Substitutions in a minibinder against Giardia Cia2

An aspartate sits among leucines and isoleucines on the helical surface of our target, Cia2 from Giardia, with lysines and arginines close by. A 72-residue minibinder lays its fourth helix across this site. Every structure and outcome here is computed, and none is measured in an assay.

Here is the target: MAPHAPYTAGPFFNRGRPEDYEPITPEEVFDIIRSVRDPEHMNMTLEDLRVVNLNDITVMDEQGLVRVVYTPTTPTCSLGSIIGLSLKIKLDRCLPRRFCSVVYCKDGTHENAISLNKQINDKERALAALTNKNIASVVNTAIRI

And here is the starting binder: SYEKLYELAEEVVEMILDGESEESIKEAIYEFLDEHFGISEEELEEDPEFGKRIINDILDEAWYILIDLLVN

Folding the sequences together gives this model.
Amino acid sequence: MAPHAPYTAGPFFNRGRPEDYEPITPEEVFDIIRSVRDPEHMNMTLEDLRVVNLNDITVMDEQGLVRVVYTPTTPTCSLGSIIGLSLKIKLDRCLPRRFCSVVYCKDGTHENAISLNKQINDKERALAALTNKNIASVVNTAIRI
Amino acid sequence: SYEKLYELAEEVVEMILDGESEESIKEAIYEFLDEHFGISEEELEEDPEFGKRIINDILDEAWYILIDLLVN
Repeated sequence: MAPHAPYTAGPFFNRGRPEDYEPITPEEVFDIIRSVRDPEHMNMTLEDLRVVNLNDITVMDEQGLVRVVYTPTTPTCSLGSIIGLSLKIKLDRCLPRRFCSVVYCKDGTHENAISLNKQINDKERALAALTNKNIASVVNTAIRI
Repeated sequence: SYEKLYELAEEVVEMILDGESEESIKEAIYEFLDEHFGISEEELEEDPEFGKRIINDILDEAWYILIDLLVN
């Protein structure tokens, strides 16, 4: 894992694109995230609860973009950002680094969807959340297979 | 160089796992940039877009190191 440069970088990296990649499909993305556990229902997966669905996954392979939209079980779910963070971590861990993953709470399915979407997709906020050992523990349990 | 950037990213991850504050981590990043890259905080302030890109690269590498550790 250590010493390989990210696919895209700022001024400190000299990156080449992977030459021998295979295209990623929405079905493969779904397979990565379907088994994530719901932090409010750890005995159930996000697939079981219909929080994630194949139809809500977009892959733009040439652009290196994966988009996942999720639906919390309730509009007031207090762990709605934890669901998004868990999805983000699982995607970034399992996908080739040439992909930029974005995770959105579906419009109209959570009272704070706009705020959640900003939090999930901001690397500084995501790292800051993981400095909290309780959040890190919940996330780790949710993404463990 | 990438090796130095990766070394800083590893330090950031260690600080996160030790429960250090965001401010302590930012201070450590700035110190490392000055000492090992010769980039002062003043230089980063004079070119904020350059500074943002450098910080983002460090945090991106730290992110991938950290999430790999979480699953294992």

We compare each mutant with its parent, the best design so far.

We begin on the fourth helix with R53→W + D60→Y + W63→Y. Binder R53 grazes target G10 and P11, and binder D60 forms salt bridges with target R97 and K123. Binder W63 nestles among target K88, I89, K123, A126, L127 and L130, and hydrogen-bonds to that aspartate, D92. When you put these substitutions into the binder, predicted affinity falls sharply. The mutant cannot be placed reliably on the target, and we cannot blame any one substitution.

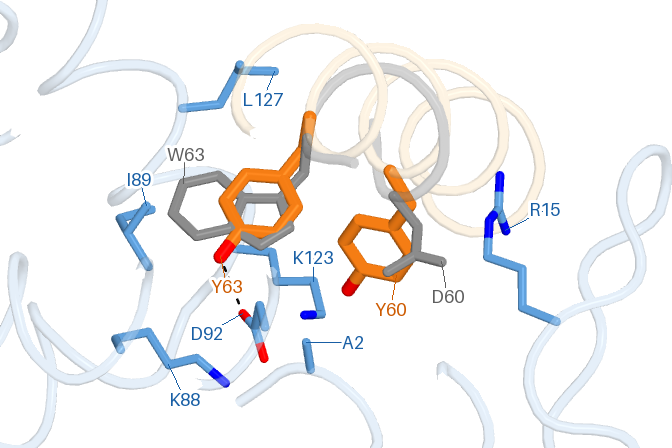
W63→Y and D60→Y, with old side chains in gray, new ones in orange, and target residues, including R15, D92, K123 and L127, in blue. Only one of the repeated predictions is pictured each time, with dashes for its possible hydrogen bonds; some don't hold up in repeat predictions, and the text doesn't count them.

Next is V71→F, at the end of that helix, where valine touches target R93 and I143. There is reason to expect that it makes binding stronger, and this mutant becomes the parent. The phenylalanine keeps both neighbours, adds target I89, L130, A136, V139 and N140, and hydrogen-bonds through its backbone to R93. The ring probably fills a largely hydrophobic pocket, outweighing the lost links from binder D60 to target R97 and from binder L70 to target N140.

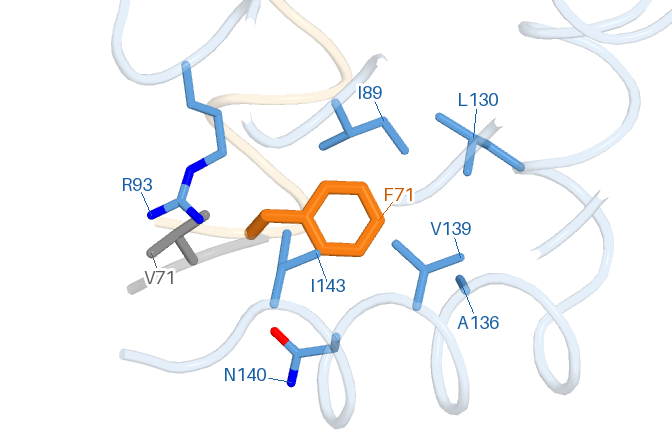
V71→F with target I89, R93, L130, A136, V139, N140 and I143.

Now take I16→M + F50→L + D57→E. Binder I16, on the first helix, rests against target L127 and T131. On the fourth, F50 has no lasting contact and D57 just brushes target F13. Our calculations indicate that the combination favors complex formation, so all three are carried forward. Binder M16 keeps the same partners, L50 stays uninvolved, and E57 lies along target G10, F12 and F13, hydrogen-bonding to the F12 backbone. The longer acid may help, but this mutant does not isolate its effect.

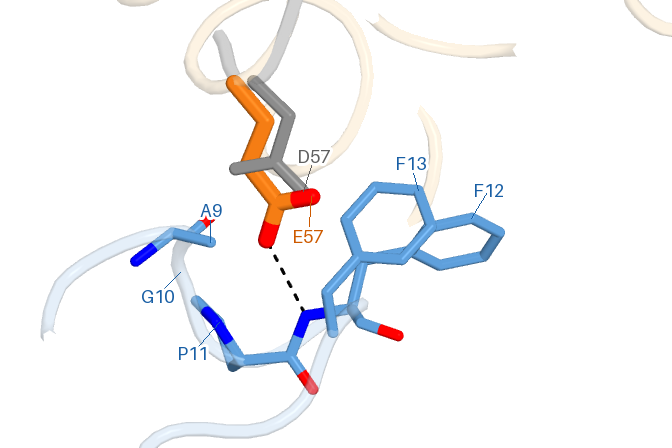
D57→E with the target segment from A9 to F13.

In R53→M, we replace an arginine that only skims target P11. Following this substitution, the modelled complex is about equally stable, and the parent stays. Methionine settles against the proline, but that small contact seems to count for little.

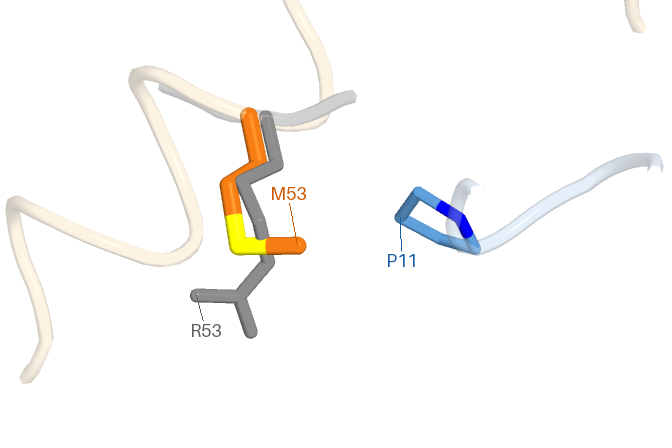
R53→M with target P11.

What about W63→F? The binder's tryptophan lies against target I89, A126, L127 and L130 and donates its hydrogen bond to D92. For predicted binding, the substitution is severely detrimental. No dependable bound arrangement emerges. Phenylalanine is smaller and has no ring NH, so it plausibly sacrifices both packing and the bond to the aspartate.

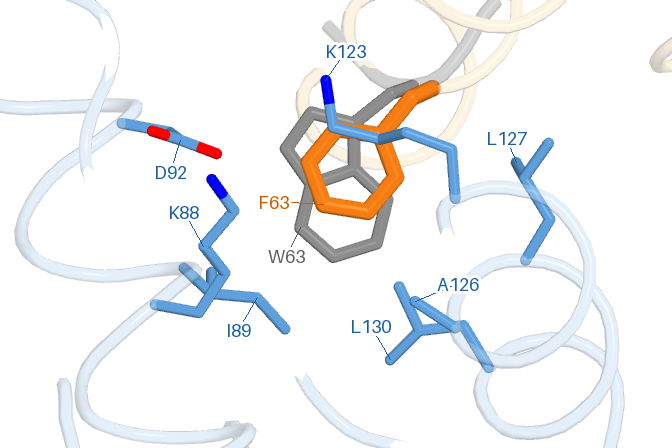
W63→F among target residues including I89, D92, L127 and L130.

With R53→H we return to the arginine at the edge of target P11. This may leave the binder about as potent as the parent in predicted binding, so we keep arginine. Histidine leans on the proline, and binder L17 picks up target T131. As with methionine, closer contact here apparently adds little.

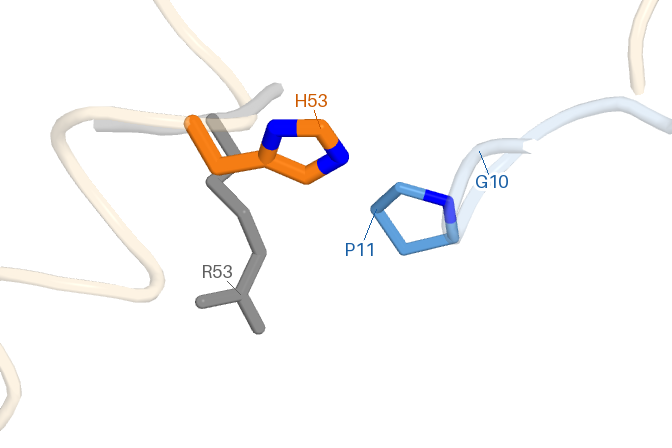
R53→H with target G10 and P11.

Consider A62→L, at a fourth-helix alanine that only just reaches target L127. When you put leucine there, computed affinity falls. It does press against L127, but the binder shifts. Its I25 meets target T131, its M16 leaves target L127, and its E22 moves away from the like charge of target E124. The extra bulk probably pushes the binder out of a better fit.

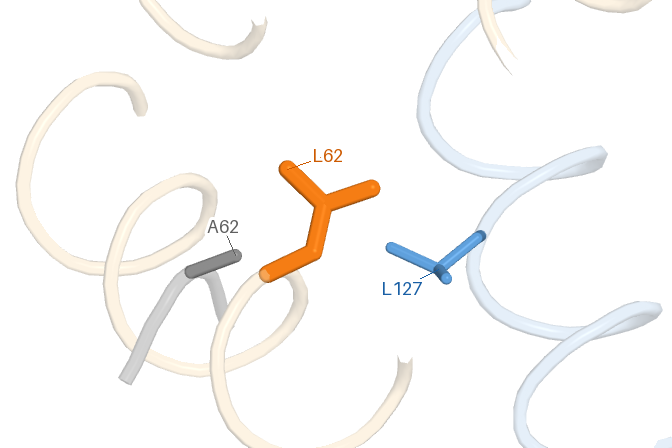
A62→L with target L127.

A62→F puts an aromatic ring in place of that same light contact with target L127. There is reason to expect much weaker binding. The ring meets L127 and the binder shifts, with the same gains and losses as for leucine. In addition, binder L66 loses target L127, while binder Y30 hydrogen-bonds to target E124. A rigid ring seems harder still to accommodate.

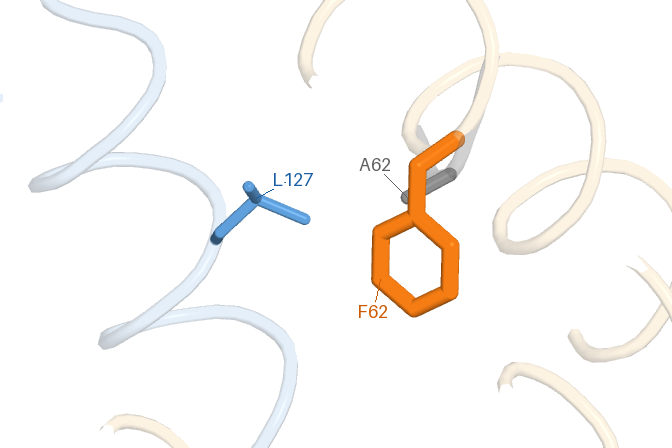
A62→F with target L127.

N56→D changes a fourth-helix asparagine with no persistent target partner. Our calculations indicate that it is roughly neutral toward complex formation, and it is not kept. The aspartate finds no partner either, which may be why the added charge goes unrewarded.

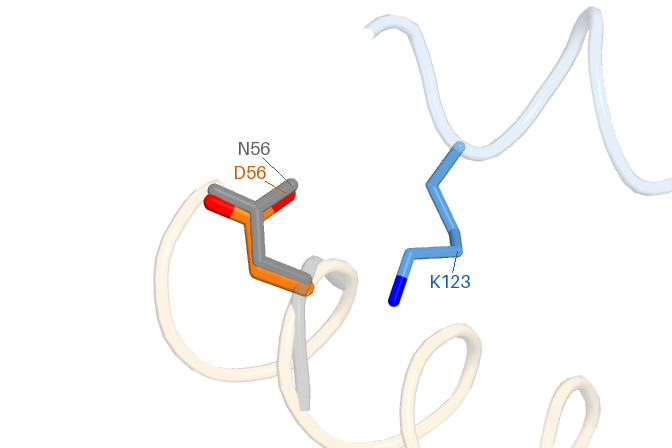
N56→D with target K123.

E57→A removes the glutamate that lies along target G10, F12 and F13 and bonds to the F12 backbone. Following this substitution, the complex is predicted to be about as stable as before, and the parent keeps E57. Alanine holds none of those contacts, so they appear dispensable. That should make us wary of crediting the glutamate for the earlier triple mutant's gain.

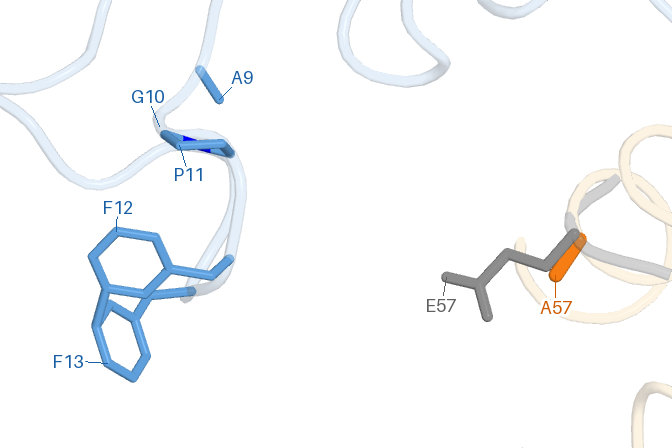
E57→A with target residues A9 through F13.

We turn to Y64→W, where the binder's tyrosine rests on target D92 and R97. For binding, the substitution is computed to be detrimental. Tryptophan keeps those neighbours and adds target H4, and binder L17 reaches target T131. But the binder moves: its E61 loses a salt bridge to target R97, and its I67 comes off target I89 and D92. The larger ring seems to gain peripheral contacts at the expense of central ones.

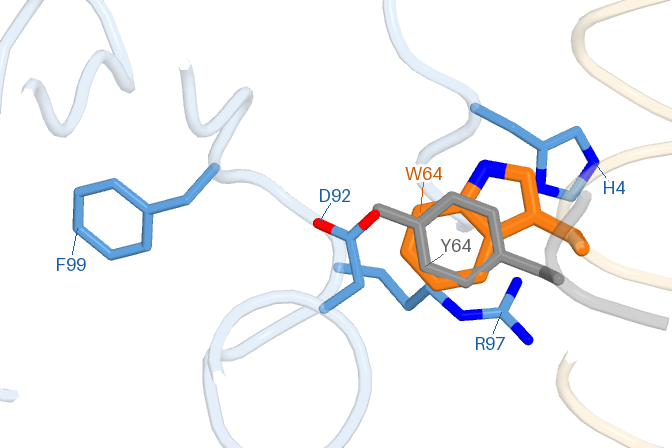
Y64→W with target H4, D92, R97 and F99.

A62→W takes us back to the alanine that grazes target L127. By our prediction, it may render the binder far less potent than the parent. There is no trustworthy bound structure to inspect, but crowding would fit what we see with leucine and phenylalanine.

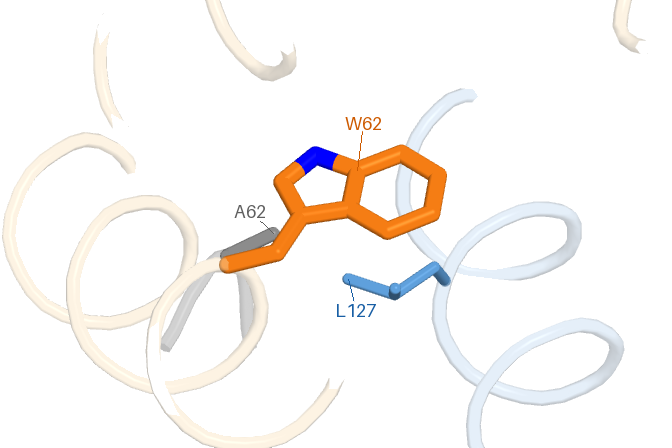
A62→W with target L127.

One helical turn along is L66→M, at a leucine that contacts target L127 and L130. When you put methionine in, expected affinity rises, and we have a new parent. The partners are unchanged, so the contacts alone do not explain the gain. Perhaps the flexible, unbranched chain fits the two target leucines more closely.

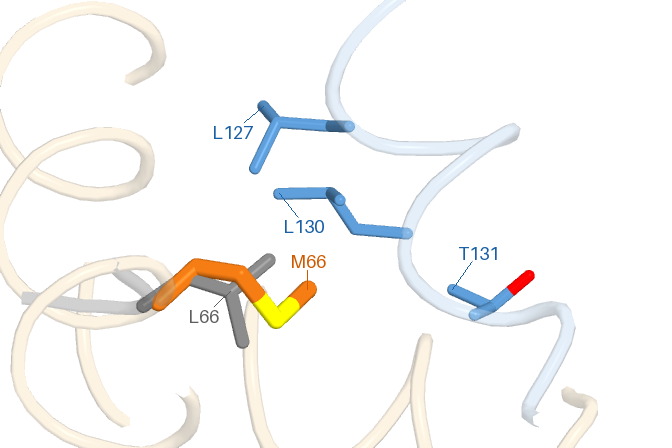
L66→M with target L127, L130 and T131.

F71→W enlarges the ring seated among target I89, R93, L130, A136, V139, N140 and I143. There is reason to expect that this makes binding weaker. Tryptophan retains target R93 and I143 but trades the rest for K90, and its backbone hydrogen bond moves from target R93 to R144. It is probably too large for the pocket. Gains elsewhere, including a salt bridge from binder D68 to target R93, do not compensate.

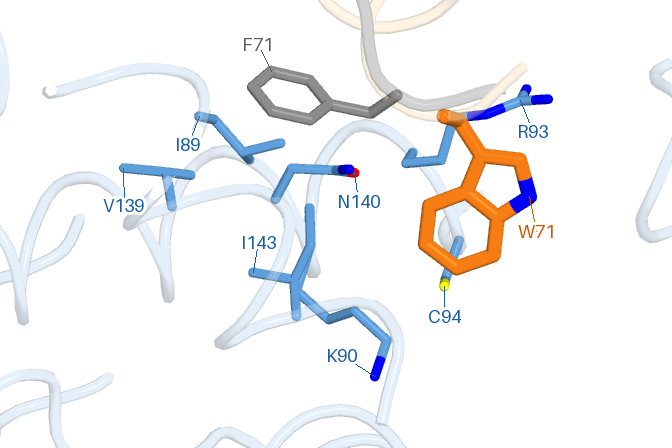
F71→W with target residues including I89, K90, R93, V139 and I143.

D60→H replaces an aspartate that, in this parent, forms salt bridges with target R15, R97 and K123. Our calculations indicate little effect on complex formation, and the aspartate stays. Histidine merely brushes target K123, while binder M16 gains target T131. Perhaps the bridges are worth little overall because water competes for those charges.

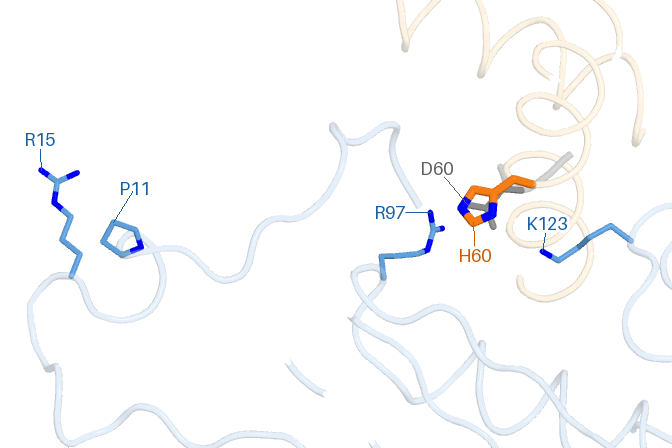
D60→H with target P11, R15, R97 and K123.

I54→A trims a fourth-helix isoleucine that has no regular contact with the target in this parent. Following the substitution, the modelled complex is about equally stable, and the parent stands. Alanine makes no lasting contact either, so there is probably little at the interface to lose.

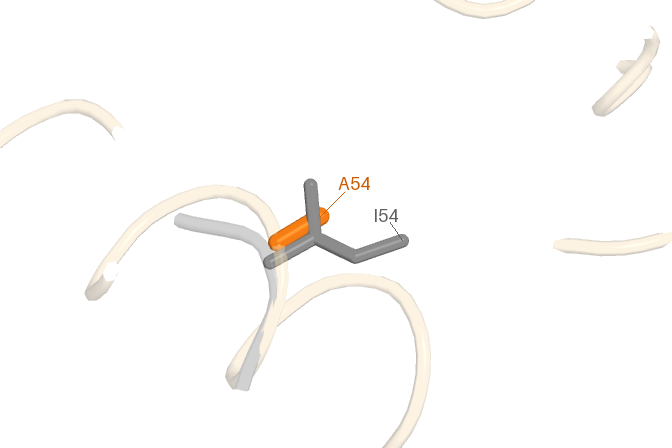
I54→A, with no target residue near enough to be drawn.

The best design overall carries I16→M + F50→L + D57→E + L66→M + V71→F. Its predicted binding is far better than that of the starting binder, and its interface is modelled with confidence.

Here is its sequence: SYEKLYELAEEVVEMMLDGESEESIKEAIYEFLDEHFGISEEELEEDPELGKRIINEILDEAWYIMIDLLFN

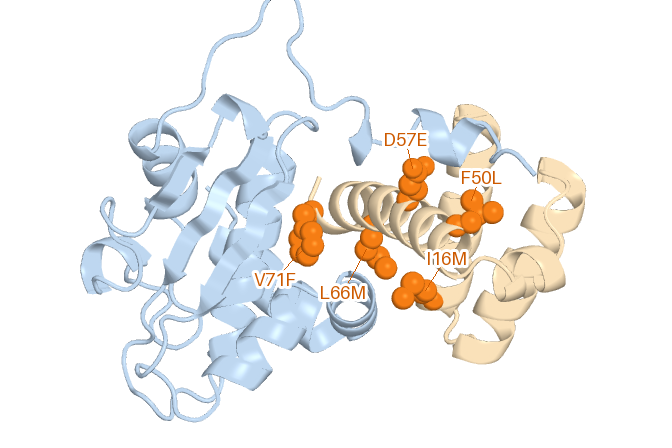
The whole final complex, with the target in pale blue, the binder in pale orange, and side chains that differ from the start as orange spheres.

So what does Cia2 want from a binder? The predictions favor a helix with well-fitted hydrophobic side chains. At binder position 63 they favor tryptophan, which can both lie against target I89, L127 and L130 and hydrogen-bond to D92. At 71 they favor phenylalanine over the smaller valine or the larger tryptophan, and at 66, methionine over leucine. Binder M16, L50 and E57 are favored as a group, with no individual credit established.

The predictions are largely indifferent to the substitutions tried singly at binder positions 53, 54, 56, 57 and 60, even when salt bridges or a hydrogen bond disappear. What they disfavor is bulk that displaces the helix, so they point to keeping alanine at 62, beside target L127, and tyrosine rather than tryptophan at 64.